# Nanobody design review: an Asgard SWIM-type domain

A methionine stood out at this site, a greasy side chain on a helix lined with acidic residues. Beside it lay hydrophobic strand residues and a short, basic loop. The target was a SWIM-type domain-containing protein from the Asgard group, and the sequence may represent one domain of it.

Target sequence: MSLPSKEVKMLEKEELTQSDIEYFRSKYGKRFVRALRAVEEGRVLEFLFRPSETTKWIVQGKRRAYLVIPGVFCTCRSFYHSVVMEREVQMCYHLLAQAIAEARNQQKRVESTDAERRDMSAELRRTD

Starting nanobody: EVQLVESGGGLVQPGGSLRLSCAASGFSFKYYGMSWVRQAPGKGLEWVSYISGSPGFTNYADSVKGRFTISRDNSKNTLYLQMNSLRAEDTASYYCAREGLFSNELDVWGQGTLVTVSS

Predicted starting complex, target first:
């Protein structure tokens, strides 16, 4: 579920060309457009928790946020239905947004504490 | 540890004003929506107002629209409720509460600050 190395290298370029955009739109469809918008609007967050120095990736949606484990998992309904159950797509748009943001260094970095990390983990257990 | 601490309650005459504050600590305040909820003596909880993190969006219960203003200062990790034109029915303990990041449910509460509106 990770992006191929070729795609990561394309995203790492300072500017995406028209042919780059056409490639991603052909492969990922509307999910690429949604993901790119999420990145551009600053909705992809990389939390760093201290003192453990662990990180969590969070993508803000319209009503709520979603936890993203890069290349592996997202807590959204689209990941469950379209990726896991129906296997129609390789990635939900939140996973794709995280990958784009990381490759382009466009995520918002948030400093936090392990107390907040544990609090977030507890919340996720209740909502699952 | 995640904490919310309210202050600013007290006794006020009808028609008066108060400003409540809620100091937040232990979490990344600016990314969480926040609410004020009140409880009149012997009554249930009544939601009062909501403010989103960034970007800002606010909403109010009909009973307080036009009289109360919710605001926040993310640089000070502080939530506010400006209460004007106070009435006897506004007498309550006022709680600030954090909306969960993933669930949109109120998951952390302060201990409350008492507002008494009385002649």
């Amino acid at each position: 579920m990770s992006l191929p190395s070729k795609e990561v290298k394309m995203l790492e370029k300072e500017e995406l060309t028209q042919s780059d955009i056409e490639y991603f739109r052909s492969k990922y469809g509307k999910r690429f457009v949604r993901a790119l918008r999420a990145v551009e609007e600053g909705r992809v967050l990389e939390f760093l928790f201290r003192p453990s120095e662990t990180t969590k990736w969070i993508v803000q949606g319209k009503r709520r946020a979603y936890l993203v484990i890069p290349g592996v998992f997202c807590t959204c309904r689209s990941f469950y239905h379209s990726v896991v159950m129906e296997r129609e797509v390789q990635m939900c748009y939140h996973l794709l947004a995280q990958a784009i943001a990381e490759a382009r260094n466009q995520q918002k970095r948030v400093e936090s504490t392990d107390a907040e990390r544990r609090d977030m983990s507890a919340e996720l257990r209740r909502t699952d | 540890e995640v904490q919310l601490v309210e202050s600013g309650g007290g006794l006020v005459q009808p028609g008066g004003s108060l400003r409540l504050s809620c100091a937040a600590s232990g979490f990344s305040f600016k990314y969480y929506g926040m609410s004020w909820v009140r409880q009149a003596p012997g009554k249930g909880l009544e939601w009062v107002s909501y403010i989103s993190g960034s970007p800002g969006f606010t909403n109010y219960a009909d009973s307080v629209k036009g009289r109360f203003t919710i605001s926040r200062d993310n640089s000070k990790n502080t939530l506010y409720l400006q209460m004007n034109s106070l009435r006897a029915e506004d007498t309550a303990s006022y709680y600030c509460a954090r909306e969960g990041l993933f669930s949109n449910e109120l998951d952390v509460w302060g201990q409350g600050t008492l507002v008494t509106v009385s002649s």

All structures and effects on binding were computed predictions, not measurements. Residues are numbered sequentially along each chain, not by an antibody scheme.

In the starting model, the binder's CDR3 reached that methionine, target M120, and ran alongside target A65. The binder's CDR1 lay against target L45, F47, V110 and E116.

## The CDR3 tip and the interface rim

Round 1 made G100D+F102N in CDR3, and predicted affinity decreased sharply. Binder F102 had nestled among target I58, A65, Y66, L67, M120, E123 and L124, while G100 grazed target E123. The variant could not be placed reliably. Asparagine probably filled this largely hydrophobic pocket poorly, and aspartate may have been repelled by the target glutamate. The starting design was kept.

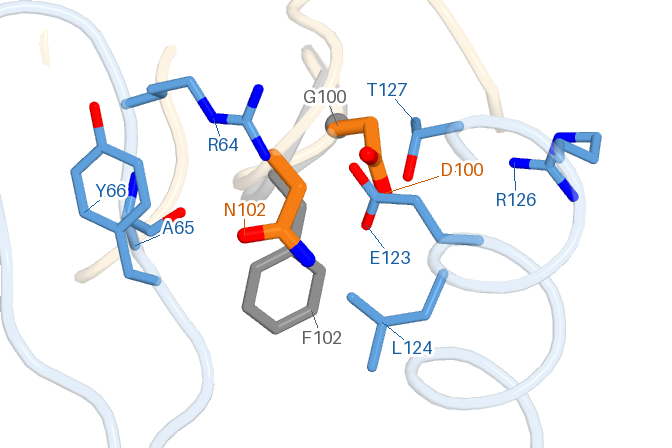
F102N+G100D laid onto the earlier pose near target A65, Y66, E123 and L124, with old side chains gray, new ones orange and target residues blue. The close-ups each come from a single predicted structure, whose polar contacts are dashed; some don't hold up in repeat predictions, and the text doesn't count them.

Round 2, K30R+S54V, was predicted to be beneficial. Neither lysine nor arginine at CDR1 position 30 held a steady contact, and CDR2 position 54 went from no steady contact to brushing target Q60. These contacts did not explain the gain, and neither change could be credited alone. Both were carried forward in the best design so far.

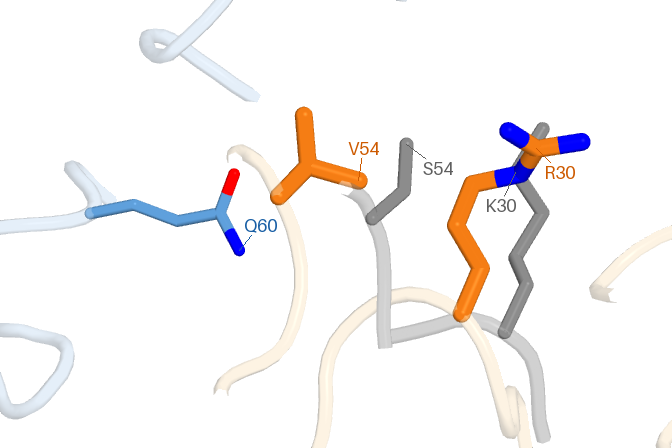
S54V+K30R, shown with target Q60.

## CDR1, its neighbouring loops and the acidic helix

With S28N+Y31R+L101V, round 3 was far less likely to bind, by the model. In CDR1, S28 had hydrogen-bonded to target E116, and Y31 had covered target L45, F47 and V110. In CDR3, L101 had rested on target A65 and M120. No dependable pose emerged, perhaps because a charge now faced a hydrophobic patch and valine offered less reach than leucine.

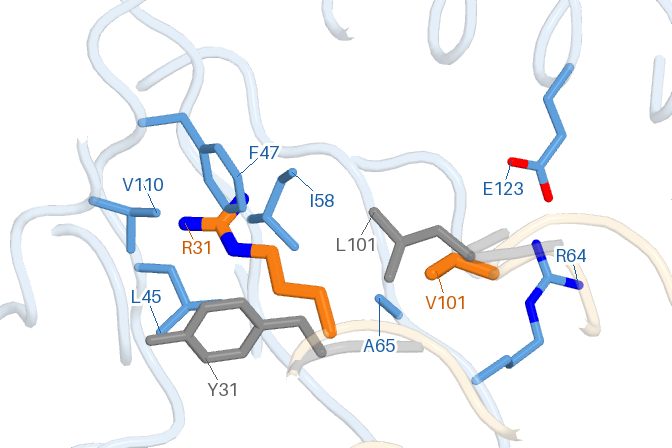
L101V+Y31R laid onto the earlier pose, with target L45, F47, A65 and V110.

Round 4 combined P55L+G100D+D107Q and was expected to be a weaker binder than the best design so far. In CDR2, L55 reached target L45, Q60 and K108, whereas proline had lacked a steady partner. In CDR3, Q107 removed a negative charge near target E123, but D100 introduced another while gaining a backbone hydrogen bond to target R64. The pose shifted, and binder S28 lost target F47 and E116 as binder Y31 picked up target S112 and E116. The new repulsion or the rearrangement may have outweighed the added packing.

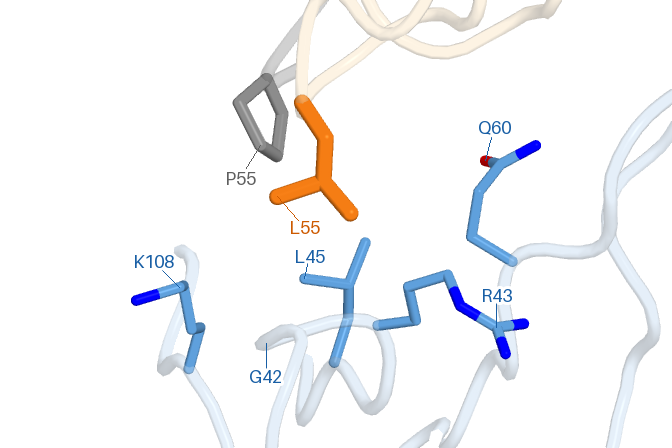
P55L near target L45, Q60 and K108, with the old binder laid onto the new pose.

In round 5, F27E+S28E+E99Q was predicted to be strongly deleterious. Binder F27 had lightly touched target E116, to which binder S28 hydrogen-bonded, and E99 in CDR3 had skimmed target R63. The variant's position on the target was uncertain. Two new carboxylates beside the acidic helix were a plausible cause, along with the loss of one near the basic loop.

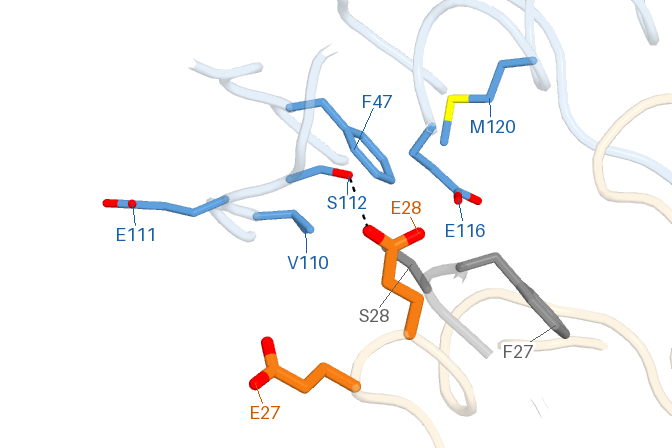
S28E+F27E, shown with target F47, S112, E116 and M120.

Round 6 introduced Y31I+L101I+N104G, and predicted affinity increased greatly. Where binder Y31 had covered the target's strands, I31 settled against the helix at target E116 and M120. Binder I101 kept leucine's backbone hydrogen bonds to target A65 and E123 and its contact with M120, but packed against E123 in place of A65. Binder G104, like the asparagine before it, only grazed target R63 and R64.

The pose also moved. Binder S28 left target F47 and E116 to hydrogen-bond with D119. Binder R30, inherited from round 2, gained a salt bridge to target E116 and a hydrogen bond to the backbone of target E111. A better fit of CDR1 along the helix may explain the gain, though no change was isolated. All three were carried forward in the new best design so far.

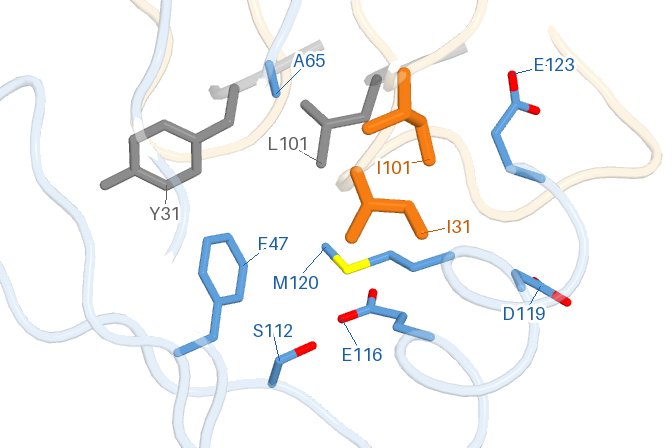
L101I+Y31I, shown with target A65, E116, M120 and E123.

Round 7, I31L+E99Y, was less likely to bind than that design, by the model. Binder L31 kept target E116 but exchanged M120 for F47. Binder Y99 lay against target R63, where glutamate had formed a salt bridge. Although binder S28 gained contacts on the helix, framework W47 lost target R63, and in CDR2, Y50 lost its hydrogen bond to target Q60 and F57 lost target G42. Giving up the charge pair may have loosened this side of the interface.

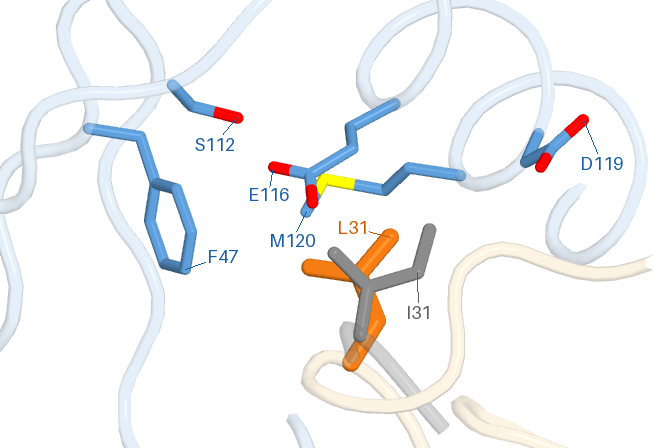
I31L, shown with target F47, E116 and M120.

## The CDR2 face and the CDR3 pocket

Round 8 placed S52W+V54I in CDR2, giving what was expected to be a much weaker binder. Binder S52 had sat against target Q60, and tryptophan extended along the target from Q60 to R64. Binder I54 kept valine's contacts with target F47 and V110, adding L45 and a backbone hydrogen bond to Q60. However, binder Y50 lost its hold on target Q60 and K62, and binder F57 also lost Q60. The added bulk seemed to displace useful neighbours.

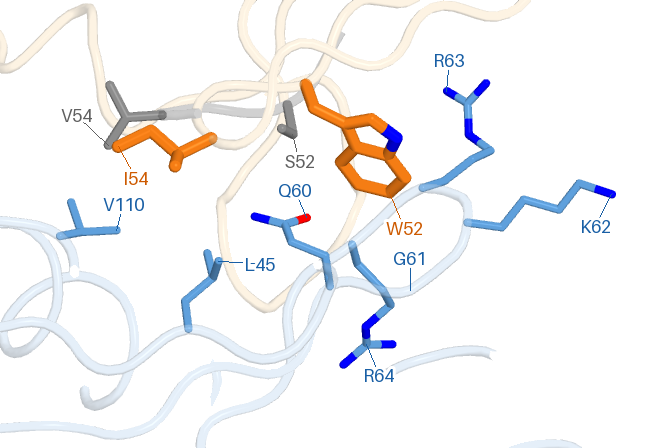
V54I+S52W, shown with target L45, V110 and the stretch from Q60 to R64.

R30V+F102H, in round 9, was predicted to be highly deleterious. No reliable complex was obtained, leaving only the old contacts to interpret. Valine could not reproduce binder R30's salt bridge to target E116. Histidine kept a ring at position 102, but a smaller, more polar one, probably less suited to target I58, L67, M120 and L124.

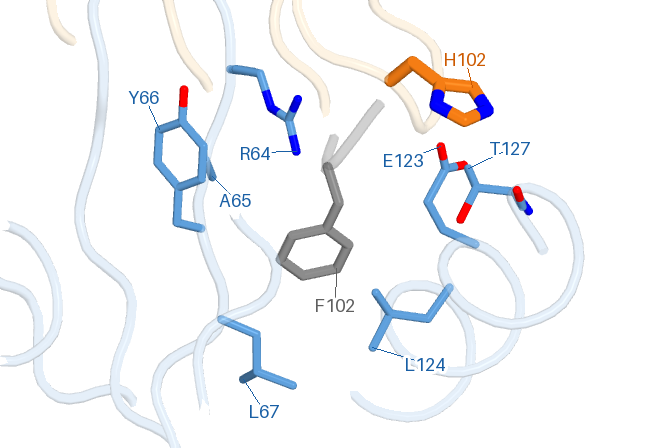
F102H laid onto the earlier pose, with target A65, Y66, L67 and L124.

For N59A+I101V in round 10, predicted affinity decreased steeply. In CDR2, A59 packed against target K62, which asparagine had scarcely reached. Binder V101 retained the backbone hydrogen bonds but lost isoleucine's packing against target M120 and E123, while binder S103 gained a backbone hydrogen bond to E123. Valine may have been too short, consistent with round 3, although it came with other changes both times.

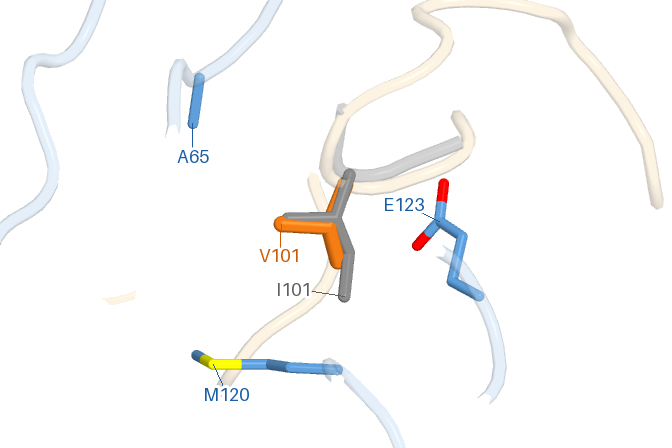
I101V, shown with target A65, M120 and E123.

Round 11 tested P55L+F57I+G104N, which was predicted to be deleterious. Binder P55 by now rested on target L45, and leucine added target R43, Q60 and K108. Binder I57 kept phenylalanine's contacts with target R43 and Q60 but lost G42, and position 104 stayed marginal. Binder N59 gained a hydrogen bond to the target K62 backbone, while binder Y50 lost its bond to target Q60. As in round 4, broader contact at position 55 did not come with a better design.

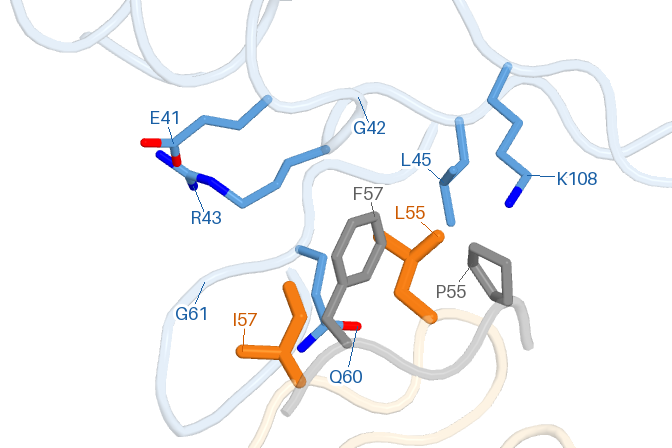
F57I+P55L, shown with target G42, R43, L45, Q60 and K108.

By the model, R30E+I101Y+F102W made round 12 far less likely to bind. The variant had no trustworthy pose. Reversing the charge at binder position 30 presumably turned attraction to target E116 into repulsion. The two enlarged CDR3 side chains may also have overfilled the space around target M120 that isoleucine and phenylalanine had shared.

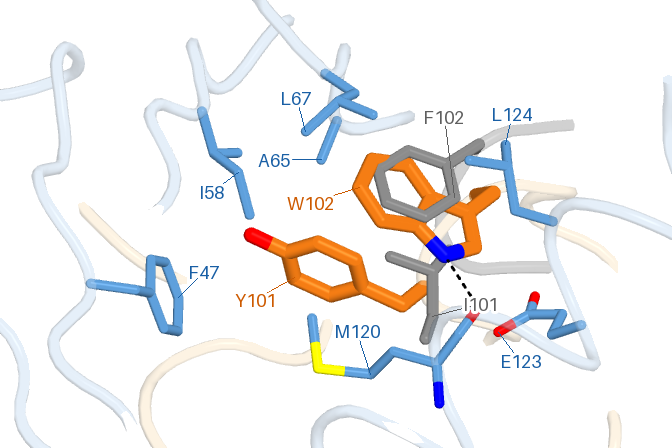
F102W+I101Y, shown with target I58, L67, M120 and L124.

The round 13 variant, V54Y+F57Y, was expected to be a far weaker binder. Binder Y54 met target F47 and V110 just as valine had. Binder Y57 kept target R43 and Q60 while trading G42 for K62, and binder R30 added packing against target E116. Such modest differences did not explain so large a drop.

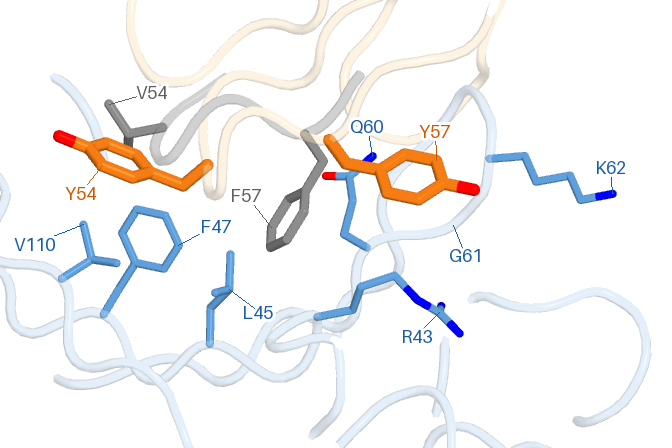
F57Y+V54Y, shown with target R43, F47, Q60, K62 and V110.

## Around CDR3 and the end of the helix

Round 14 brought S28I+F102I+S103D, with a large decrease in predicted affinity. The model could not settle the variant on the target. Isoleucine at position 28 lacked serine's hydroxyl for bonding to target D119, and at position 102 it probably could not fill the pocket as the phenyl ring had. Binder S103 had lightly touched target R64, E123 and T127, so aspartate there risked repulsion from E123.

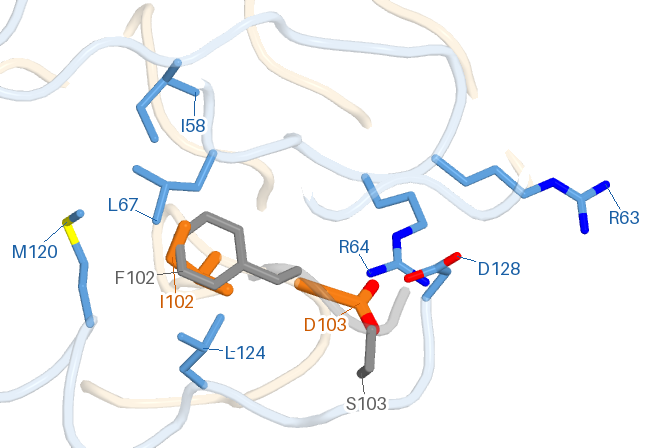
F102I+S103D, shown with target I58, R64, L67, M120 and L124.

In round 15, S52R+S103L was predicted to be severely deleterious. Binder R52 added a hydrogen bond to the contact serine had made with target Q60. Binder L103 turned glancing contacts into packing against target E123 and T127, with a backbone hydrogen bond to E123. Binder S28 and V54 also gained contacts, but binder W47 lost target R63, and binder Y50 lost target Q60 and K62. As in round 8, a large residue at position 52 may have crowded out Y50.

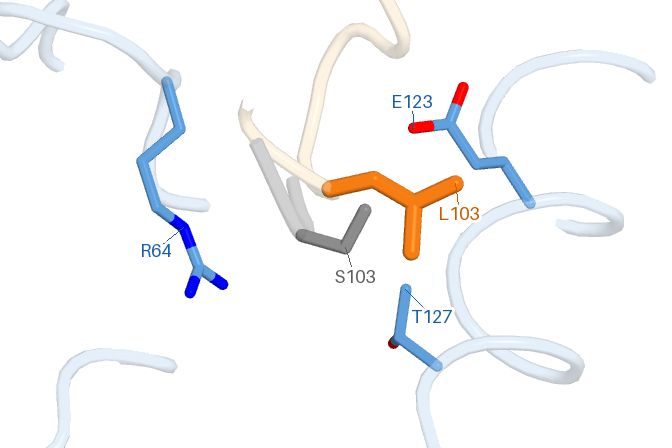
S103L, shown with target R64, E123 and T127.

Round 16, P55T+I101M+L106Q, was much less likely to bind, by the model. Binder T55 kept proline's contact with target L45, and Q106 lost leucine's faint touch on target R63. Binder M101 packed against target I58 and M120 but no longer paired its backbone with target A65. Binder F102 in turn lost target I58 and its backbone hydrogen bond to R64, and binder E99 lost its salt bridge to target R63. Methionine may have intruded on its neighbour's pocket, a cost that new packing by binder S28 and Y50 apparently did not offset.

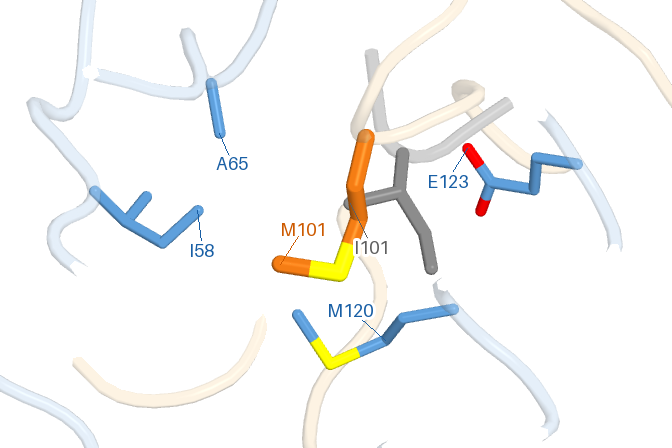
I101M, shown with target I58, A65, M120 and E123.

## The interface as a whole

The best design overall came from round 6 and carried K30R+Y31I+S54V+L101I+N104G. It was expected to be a far stronger binder than the start, and its interface was modelled with confidence.

Final nanobody: EVQLVESGGGLVQPGGSLRLSCAASGFSFRIYGMSWVRQAPGKGLEWVSYISGVPGFTNYADSVKGRFTISRDNSKNTLYLQMNSLRAEDTASYYCAREGIFSGELDVWGQGTLVTVSS

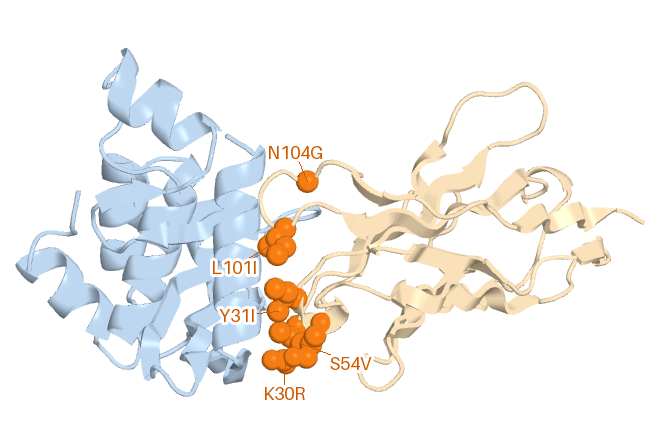
The whole final complex, with the target pale blue, the binder pale orange and the side chains that differ from the start as orange spheres.

In CDR3, the predictions favored phenylalanine at binder position 102, in the pocket lined by target I58, L67, M120 and L124. Beside it they favored isoleucine at 101, reaching target M120 while keeping its backbone paired with target A65. Every variant that replaced F102 lacked a reliable pose, though each carried other changes too.

In CDR1, they favored a small hydrogen-bonding residue at 28 for target D119, arginine at 30 for target E116, and isoleucine at 31 against the helix. Across the target's strands and basic loop, the preferred binder residues were a small S52, a compact hydrophobic V54, P55, aromatic Y50 and F57, and an acidic E99 opposite target R63.

The predictions argued against new negative charges facing the acidic helix, shorter or bulkier side chains at binder positions 101 and 102, and added bulk in CDR2. Extra contacts were a poor guide to predicted affinity, particularly when they came at the expense of the hydrogen bond between binder Y50 and target Q60.